User: The target is a phage associated protein from Neisseria shayeganii.

Target sequence: MKTAHDFLRHPEFALLLQAACKNGRGGITAVAATIGMNEKLLANKLNPNCPTNHPTADEVCRIVEATQDIKPVQRLAGLAGYVCMPLPDCDRAYSDPLAGFADVAEKHSRVAKKLIAAHKEESESGREIGPNEQMRIRAAILDMVNDAMCLYGSI

Starting minibinder sequence: SMEEAVELLLDAIREARAEYDRTGDPAFAERTVNVRGILFDLTIFYYQDPAGEKRVTIQNDFTGSVSQFPESEAREGIEALLEELAS

Co-folded model of the target and the binder:
Amino acid sequence: MKTAHDFLRHPEFALLLQAACKNGRGGITAVAATIGMNEKLLANKLNPNCPTNHPTADEVCRIVEATQDIKPVQRLAGLAGYVCMPLPDCDRAYSDPLAGFADVAEKHSRVAKKLIAAHKEESESGREIGPNEQMRIRAAILDMVNDAMCLYGSI
Amino acid sequence: SMEEAVELLLDAIREARAEYDRTGDPAFAERTVNVRGILFDLTIFYYQDPAGEKRVTIQNDFTGSVSQFPESEAREGIEALLEELAS
Repeated sequence: MKTAHDFLRHPEFALLLQAACKNGRGGITAVAATIGMNEKLLANKLNPNCPTNHPTADEVCRIVEATQDIKPVQRLAGLAGYVCMPLPDCDRAYSDPLAGFADVAEKHSRVAKKLIAAHKEESESGREIGPNEQMRIRAAILDMVNDAMCLYGSI
Repeated sequence: SMEEAVELLLDAIREARAEYDRTGDPAFAERTVNVRGILFDLTIFYYQDPAGEKRVTIQNDFTGSVSQFPESEAREGIEALLEELAS
């Protein structure tokens, strides 16, 4: 007999790990092999309705490493009030903080140019900017964030 | 449009339910919806709680926030989520 005490308070976390495994090449079978776990045991640990089997913290880490799926990690970050960003690619050391700021300012200008261009096109055509242009603007924002994080870490 | 986003998410629930019905296991679908020109990547789960009630959970993949509701309230739950995203 199951009790309310045995049901997960956050079943969505187990479901996110399950989706990560199912989305990966070879599905749950391949992830189980990669992390050295019996496939049926893994499936049970990822099923929120299986009250006696839960992944350990180390097993969660192994699943994330094997799948490279950020969504379970983003759920944990969200619980703490944070968002996950890709690790910055910091190909150069900043010996001068103003040089680092100049890189950030350049990326900020690129974002501004893309936003201005998108606004002008929308005003002239009467059409909303499309999802591809939105993704390009987001990519430019992430480039600016990348350089800001590199500057942050060099100070 | 808002109505297009509602229908897209209702379709995601139907897709996940079909997989649940086929396998007996919790299932999911993924969608990108446009809400007032902003794209949101969402993961939609379909599963049964311990009381036997069918439930839907939708995660905002960027923030990690979730909205949860019974399947019988799916349209209302989706509309509430989309209104929150639009604000």

All structures and binding changes here are computed predictions, not laboratory measurements.

Up, down or flat: how does predicted binding move when the binder has phenylalanine 45 mutated to methionine and aspartate 61 to tyrosine?

Advisor: Far down. In the starting design, Phe45 on the binder's second strand packs against target Leu15 and Leu16, and Asp61 in a loop rests against target Lys71. The variant cannot be placed reliably on the target. Losing a flat ring from a hydrophobic patch or an acid beside a lysine could each hurt, but the two effects cannot be separated.

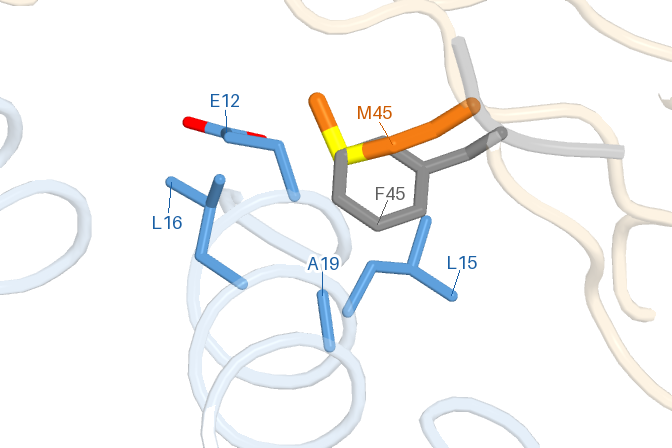
Phenylalanine 45 to methionine near target Leu15 and Leu16, with the old side chain gray, the new one orange and target residues blue. Here and below, any dashes link polar atoms that lie close in one sampled model; the description keeps to bonds found in a majority of the models.

User: Which is predicted to bind more tightly, the threonine 63 to proline variant or the running best?

Advisor: The running best, still the starting design. Binder Thr63, in a loop, only grazes target Gln74, Gly78, Tyr82 and Val83. Proline packs against that valine, and binder Phe62 reaches target Met85, but binder Thr43 loses its hydrogen bond to target Lys71. Proline's rigid ring may suit this loop poorly.

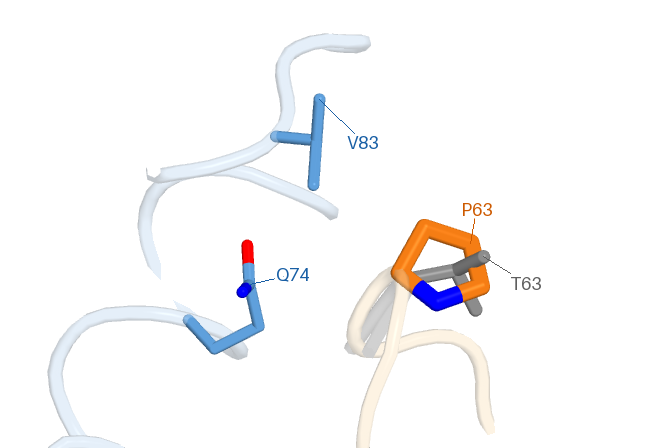
Threonine 63 to proline, with target Gln74 and Val83.

User: Is the phenylalanine 28 to histidine variant expected to bind more or less avidly?

Advisor: More avidly, so it becomes the running best. On the binder's first strand, Phe28 packs against target Ala19, Lys22 and Asn23. Histidine keeps the first two contacts and hydrogen bonds to Asn23, so a polar ring probably suits this partly polar surface. Binder Phe45 also gains target Ala19, although the bond from binder Thr43 to target Lys71 goes.

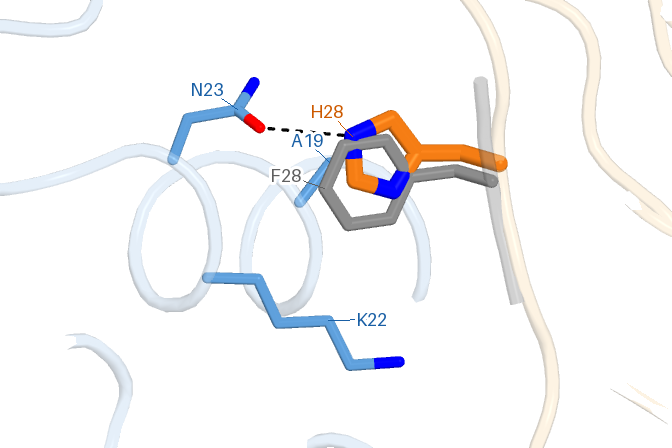
Phenylalanine 28 to histidine, with target Ala19, Lys22 and Asn23.

User: Does glutamate 30 to histidine send predicted binding up, down or nowhere?

Advisor: Down. Binder Glu30, on the first strand, hydrogen bonds to target Asn23 and forms a salt bridge with target Lys71. Histidine holds no lasting contact, and binder Pro26 and His28 lose packing on target Asn47 and Lys22, respectively. The site seems to need glutamate's reach and negative charge.

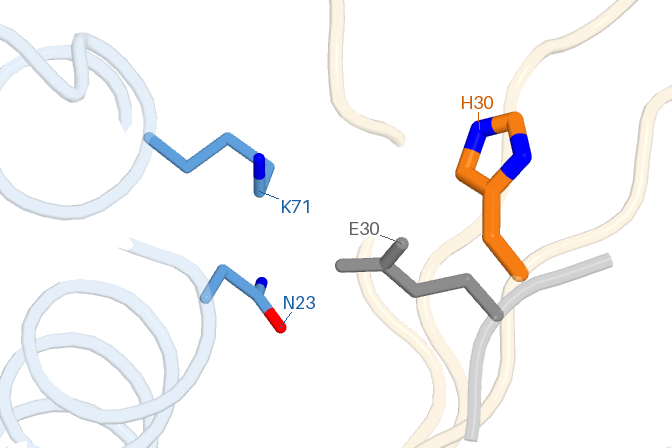
Glutamate 30 to histidine, with target Asn23 and Lys71.

User: With His28 in the binder, which has the tighter modelled binding, threonine 63 to proline or the running best?

Advisor: The running best. Threonine and proline both make a backbone hydrogen bond to target Gln74, so the contacts do not explain the drop.

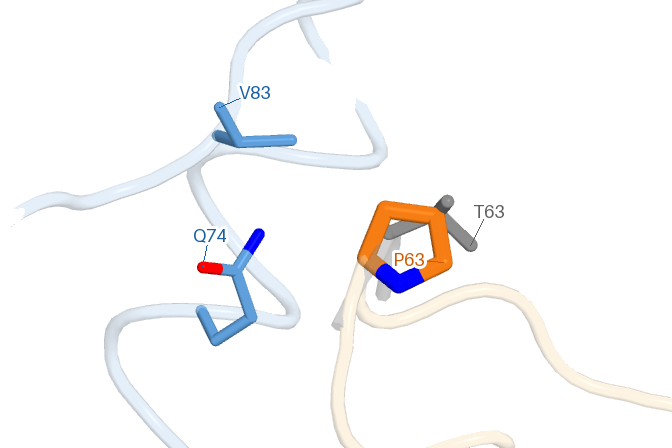
Threonine 63 to proline beside target Gln74 and Val83.

User: Would a variant with proline 26 to leucine and glycine 64 to glutamate be predicted to bind more or less avidly?

Advisor: Much less avidly. Binder Pro26, in a loop, packs against target Leu15 and Asn47, and its backbone hydrogen bonds to target Lys22. Binder Gly64, on the fourth strand, makes a backbone bond to target Arg75. The variant has no dependable docked position, and this pair alone cannot show which mutation is responsible.

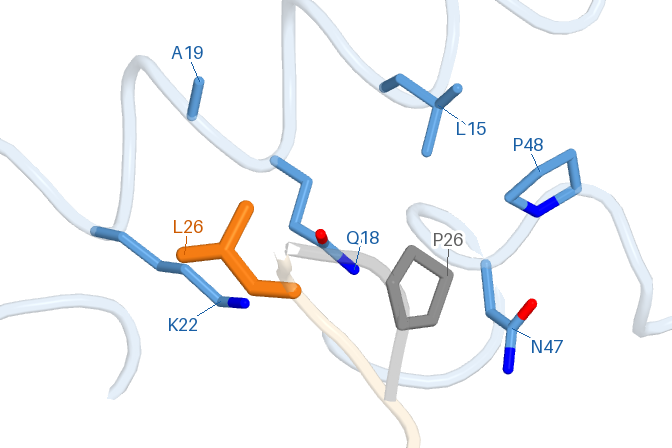
Proline 26 to leucine, with the variant laid onto the earlier design's pose, near target Leu15, Lys22 and Asn47.

User: Up, down or flat for predicted binding with glycine 64 to glutamate alone?

Advisor: Sharply down, again without a trustworthy bound structure. This mutation is sufficient by itself, leaving the effect of leucine 26 unknown. Glycine probably lets the binder's backbone approach target Arg75 closely enough to bond, where glutamate may not fit despite its complementary charge.

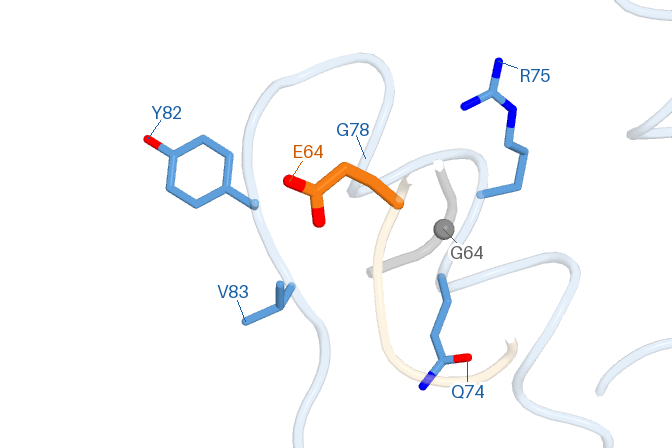
Glycine 64 to glutamate, with target Gln74, Arg75, Gly78, Tyr82 and Val83.

User: Compare arginine 22 to glutamate with the running best: which is predicted to hold the target more tightly?

Advisor: Neither; they look equivalent. Position 22 on the binder's first helix makes no persistent target contact with either side chain, which is likely why reversing its charge matters so little. Arginine stays.

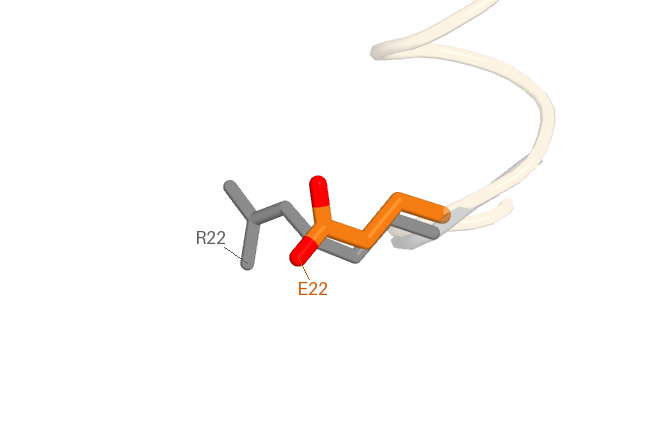
Arginine 22 to glutamate, with no target residue close enough to be drawn.

User: Is modelled binding more or less avid with leucine 39 to methionine?

Advisor: About equally avid, so leucine stays. On the binder's second strand, both residues pack against target Gln134 and make a backbone hydrogen bond to target Arg138. Either medium-sized hydrophobic side chain appears to serve.

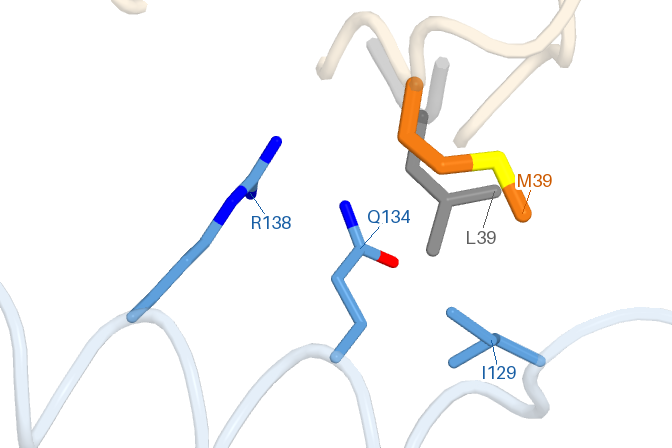
Leucine 39 to methionine, with target Ile129, Gln134 and Arg138.

User: Does predicted binding go up, go down or stay flat with glutamine 59 to methionine?

Advisor: Up, and this variant is the new running best. Binder Gln59, on the third strand, packs against only target Leu16. Methionine adds target Lys71 and Arg75, plausibly because its nonpolar chain suits both the leucine and the hydrocarbon stems of those basic residues. Target Lys71 also gains a hydrogen bond from binder Thr43 and a salt bridge from binder Asp61, while binder His28 and Val66 lose packing on target Lys22 and Glu12, respectively.

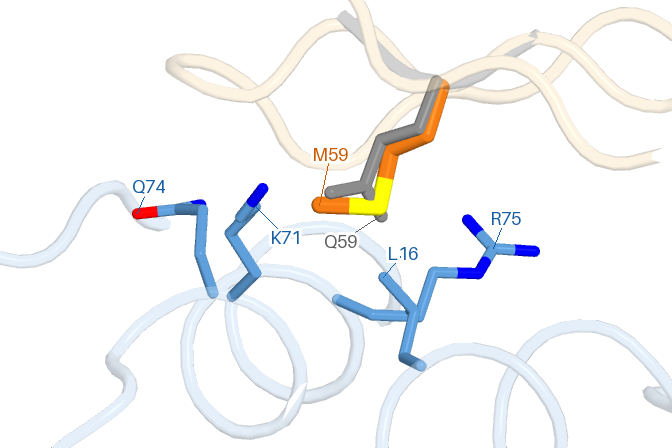
Glutamine 59 to methionine, with target Leu16, Lys71, Gln74 and Arg75.

User: Now that the binder carries Met59, does the prediction favor threonine 63 to proline or the running best?

Advisor: The running best. Position 63 keeps its backbone bond to target Gln74, but neighboring binder Phe62 loses its own. New packing of binder Pro50 on target Phe7 and binder Val66 on target Glu12 apparently does not compensate.

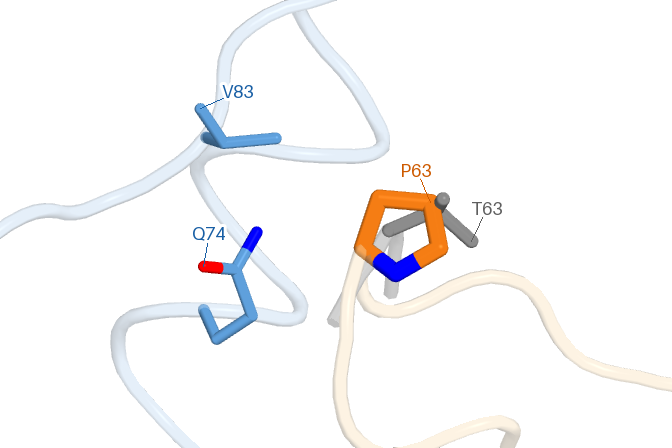
Threonine 63 to proline, near target Gln74 and Val83.

User: More or less avid in the prediction: proline 26 to glutamate together with aspartate 61 to glutamate?

Advisor: Far less avid. Binder Glu26 keeps proline's contacts with target Leu15 and Lys22, and trades packing on target Asn47 for a hydrogen bond to target Gln18. Binder Glu61 still touches target Lys71 but lacks aspartate's salt bridge. Hydrogen bonds from binder Glu30 to target Asn23 and binder Thr43 to target Lys71 also vanish. A disturbed polar network may be the cause, though neither mutation can be singled out.

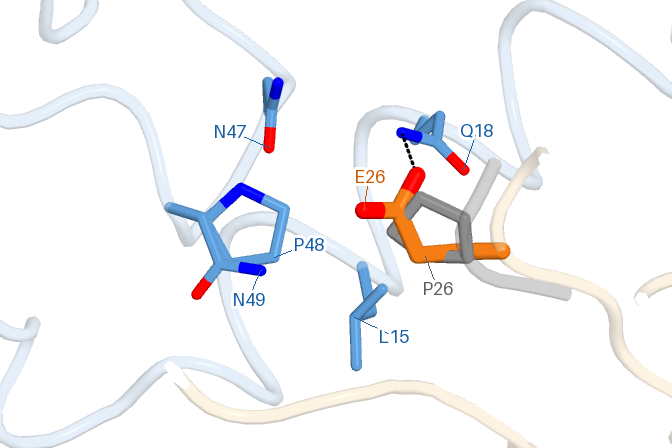
Proline 26 to glutamate, with target Leu15, Gln18 and Asn47.

User: Up, down or flat: what is expected of binding with threonine 63 to aspartate?

Advisor: Flat, so threonine stays. Aspartate keeps the backbone bond to target Gln74. Binder Phe62 loses its bond to that residue, as it does with proline, so that loss alone is unlikely to explain proline's drop.

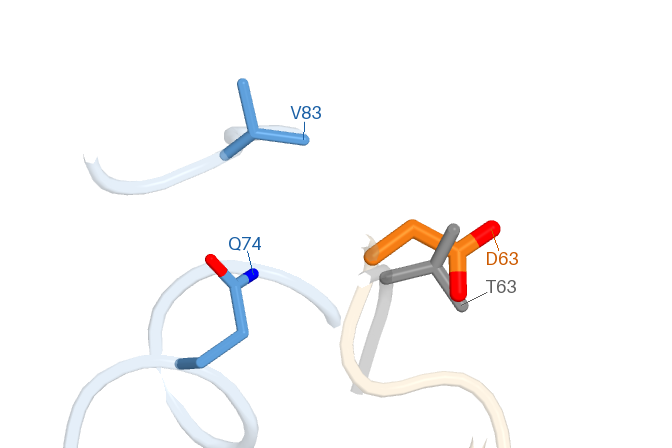
Threonine 63 to aspartate, with target Gln74 and Val83.

User: Between valine 66 to isoleucine and the running best, which is modelled as the tighter binder?

Advisor: Neither, and valine is kept. Binder Val66, on the fourth strand, packs against target Arg75, and the longer isoleucine also reaches target Glu12. Binder Pro50 gains target Phe7, while binder Asp61 loses its salt bridge to target Lys71. The extra carbon seems to fit without any net benefit.

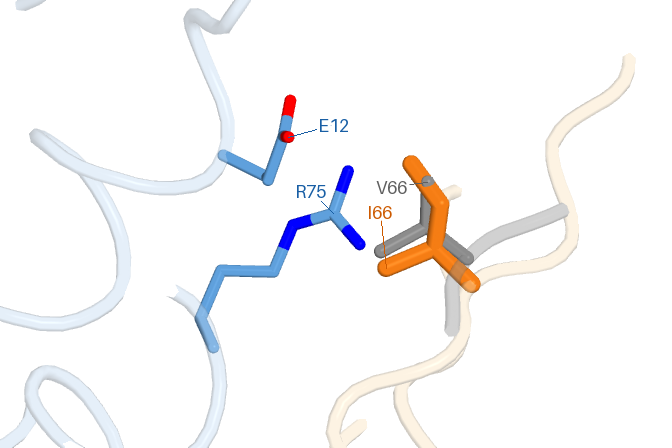
Valine 66 to isoleucine, with target Glu12 and Arg75.

User: Is a variant with glutamate 30 to arginine and aspartate 61 to serine predicted to bind more or less avidly?

Advisor: Much less avidly. Both of the binder's original acids form salt bridges with target Lys71. Arg30 instead puts a positive charge beside that lysine and gives up the bond to target Asn23, while Ser61 only brushes target Lys71 and Gln74. Binder Thr43 loses its bond to the lysine too. Replacing attraction with repulsion probably hurts, although each mutation's share is unknown.

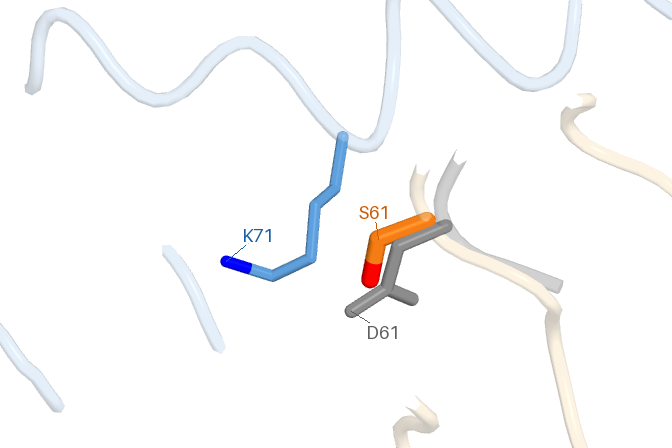
Aspartate 61 to serine, with target Lys71.

User: Up, down or flat for computed binding with tyrosine 47 to tryptophan plus threonine 57 to isoleucine?

Advisor: Up, and both mutations join the running best. On the binder's second strand, Tyr47 packs against just target Leu15, whereas tryptophan's larger ring also covers target Pro11, Pro48 and Asn49. On the third strand, Thr57 hardly meets target Glu12, while isoleucine packs against it. Binder Pro50 gains target Phe7 and Asn49, and binder Gly37 a backbone bond to target Gln134, though binder Asp61 loses its salt bridge and binder Pro26 its contact with target Asn47. Burying more surface likely helps, but neither mutation can be credited alone.

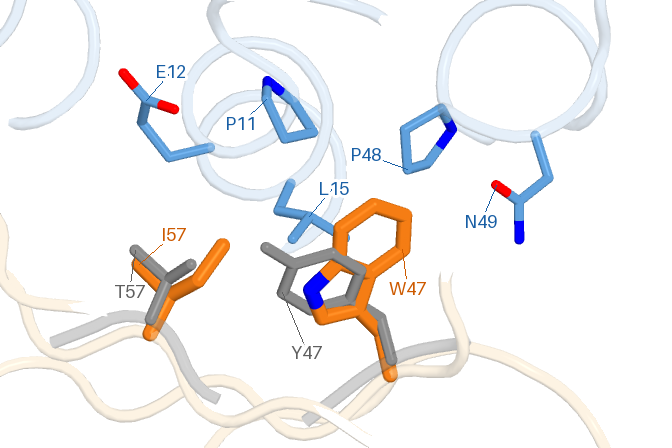
Tyrosine 47 to tryptophan and threonine 57 to isoleucine, with target Pro11, Glu12, Leu15, Pro48 and Asn49.

User: With Trp47 and Ile57 in the binder, which is predicted to bind more tightly, threonine 63 to proline or the running best?

Advisor: Neither; they come out about level, so threonine stays. The backbone bond from position 63 to target Gln74 persists, and binder Met59 gains packing there, while binder Thr43 and Phe62 lose their bonds to target Lys71 and Gln74. The contacts do not show why proline is tolerated this time.

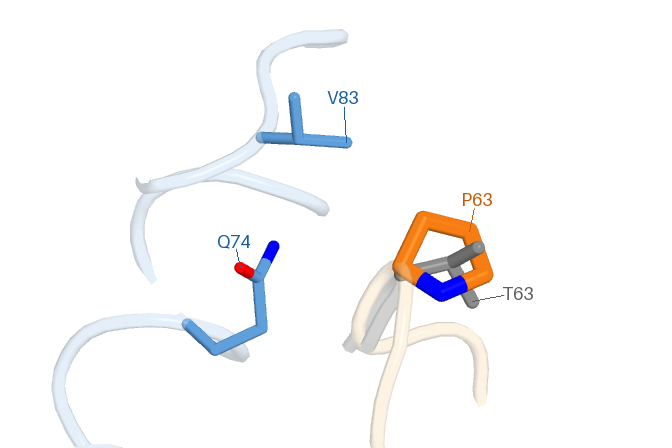
Threonine 63 to proline, alongside target Gln74 and Val83.

User: Which design is best overall?

Advisor: The one combining phenylalanine 28 to histidine, glutamine 59 to methionine, tyrosine 47 to tryptophan and threonine 57 to isoleucine. It is predicted to bind far better than the start, with a confidently modelled interface.

Final sequence: SMEEAVELLLDAIREARAEYDRTGDPAHAERTVNVRGILFDLTIFYWQDPAGEKRVIIMNDFTGSVSQFPESEAREGIEALLEELAS

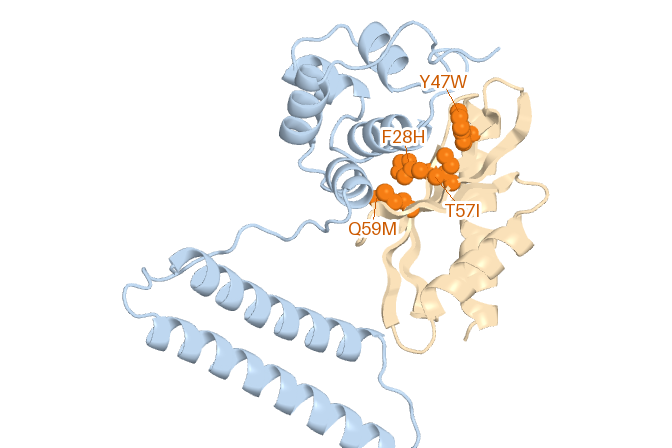
The whole final complex, with the target pale blue, the binder pale orange and side chains that differ from the start as orange spheres.

User: What does this target want from a binder?

Advisor: The predictions favor nonpolar coverage of target Leu15, Leu16 and their surroundings: binder Phe45 over both leucines, methionine at 59 reaching toward target Lys71 and Arg75, and tryptophan at 47 together with isoleucine at 57. Around target Asn23 and Lys71 they favor polar partners, with histidine at binder position 28 and glutamate at 30. Binder Gly64 is best kept for its close backbone contact with target Arg75. Binder Pro26, Phe45 and Asp61 are prudent to keep too, though their replacements appear only in paired mutations.

Binder positions 22, 39 and 66 tolerate the substitutions tried, and 63 accepts aspartate. The predictions argue against glutamate at 64, giving up the acid at 30, positive charge beside target Lys71, and proline at 63, which is neutral at best.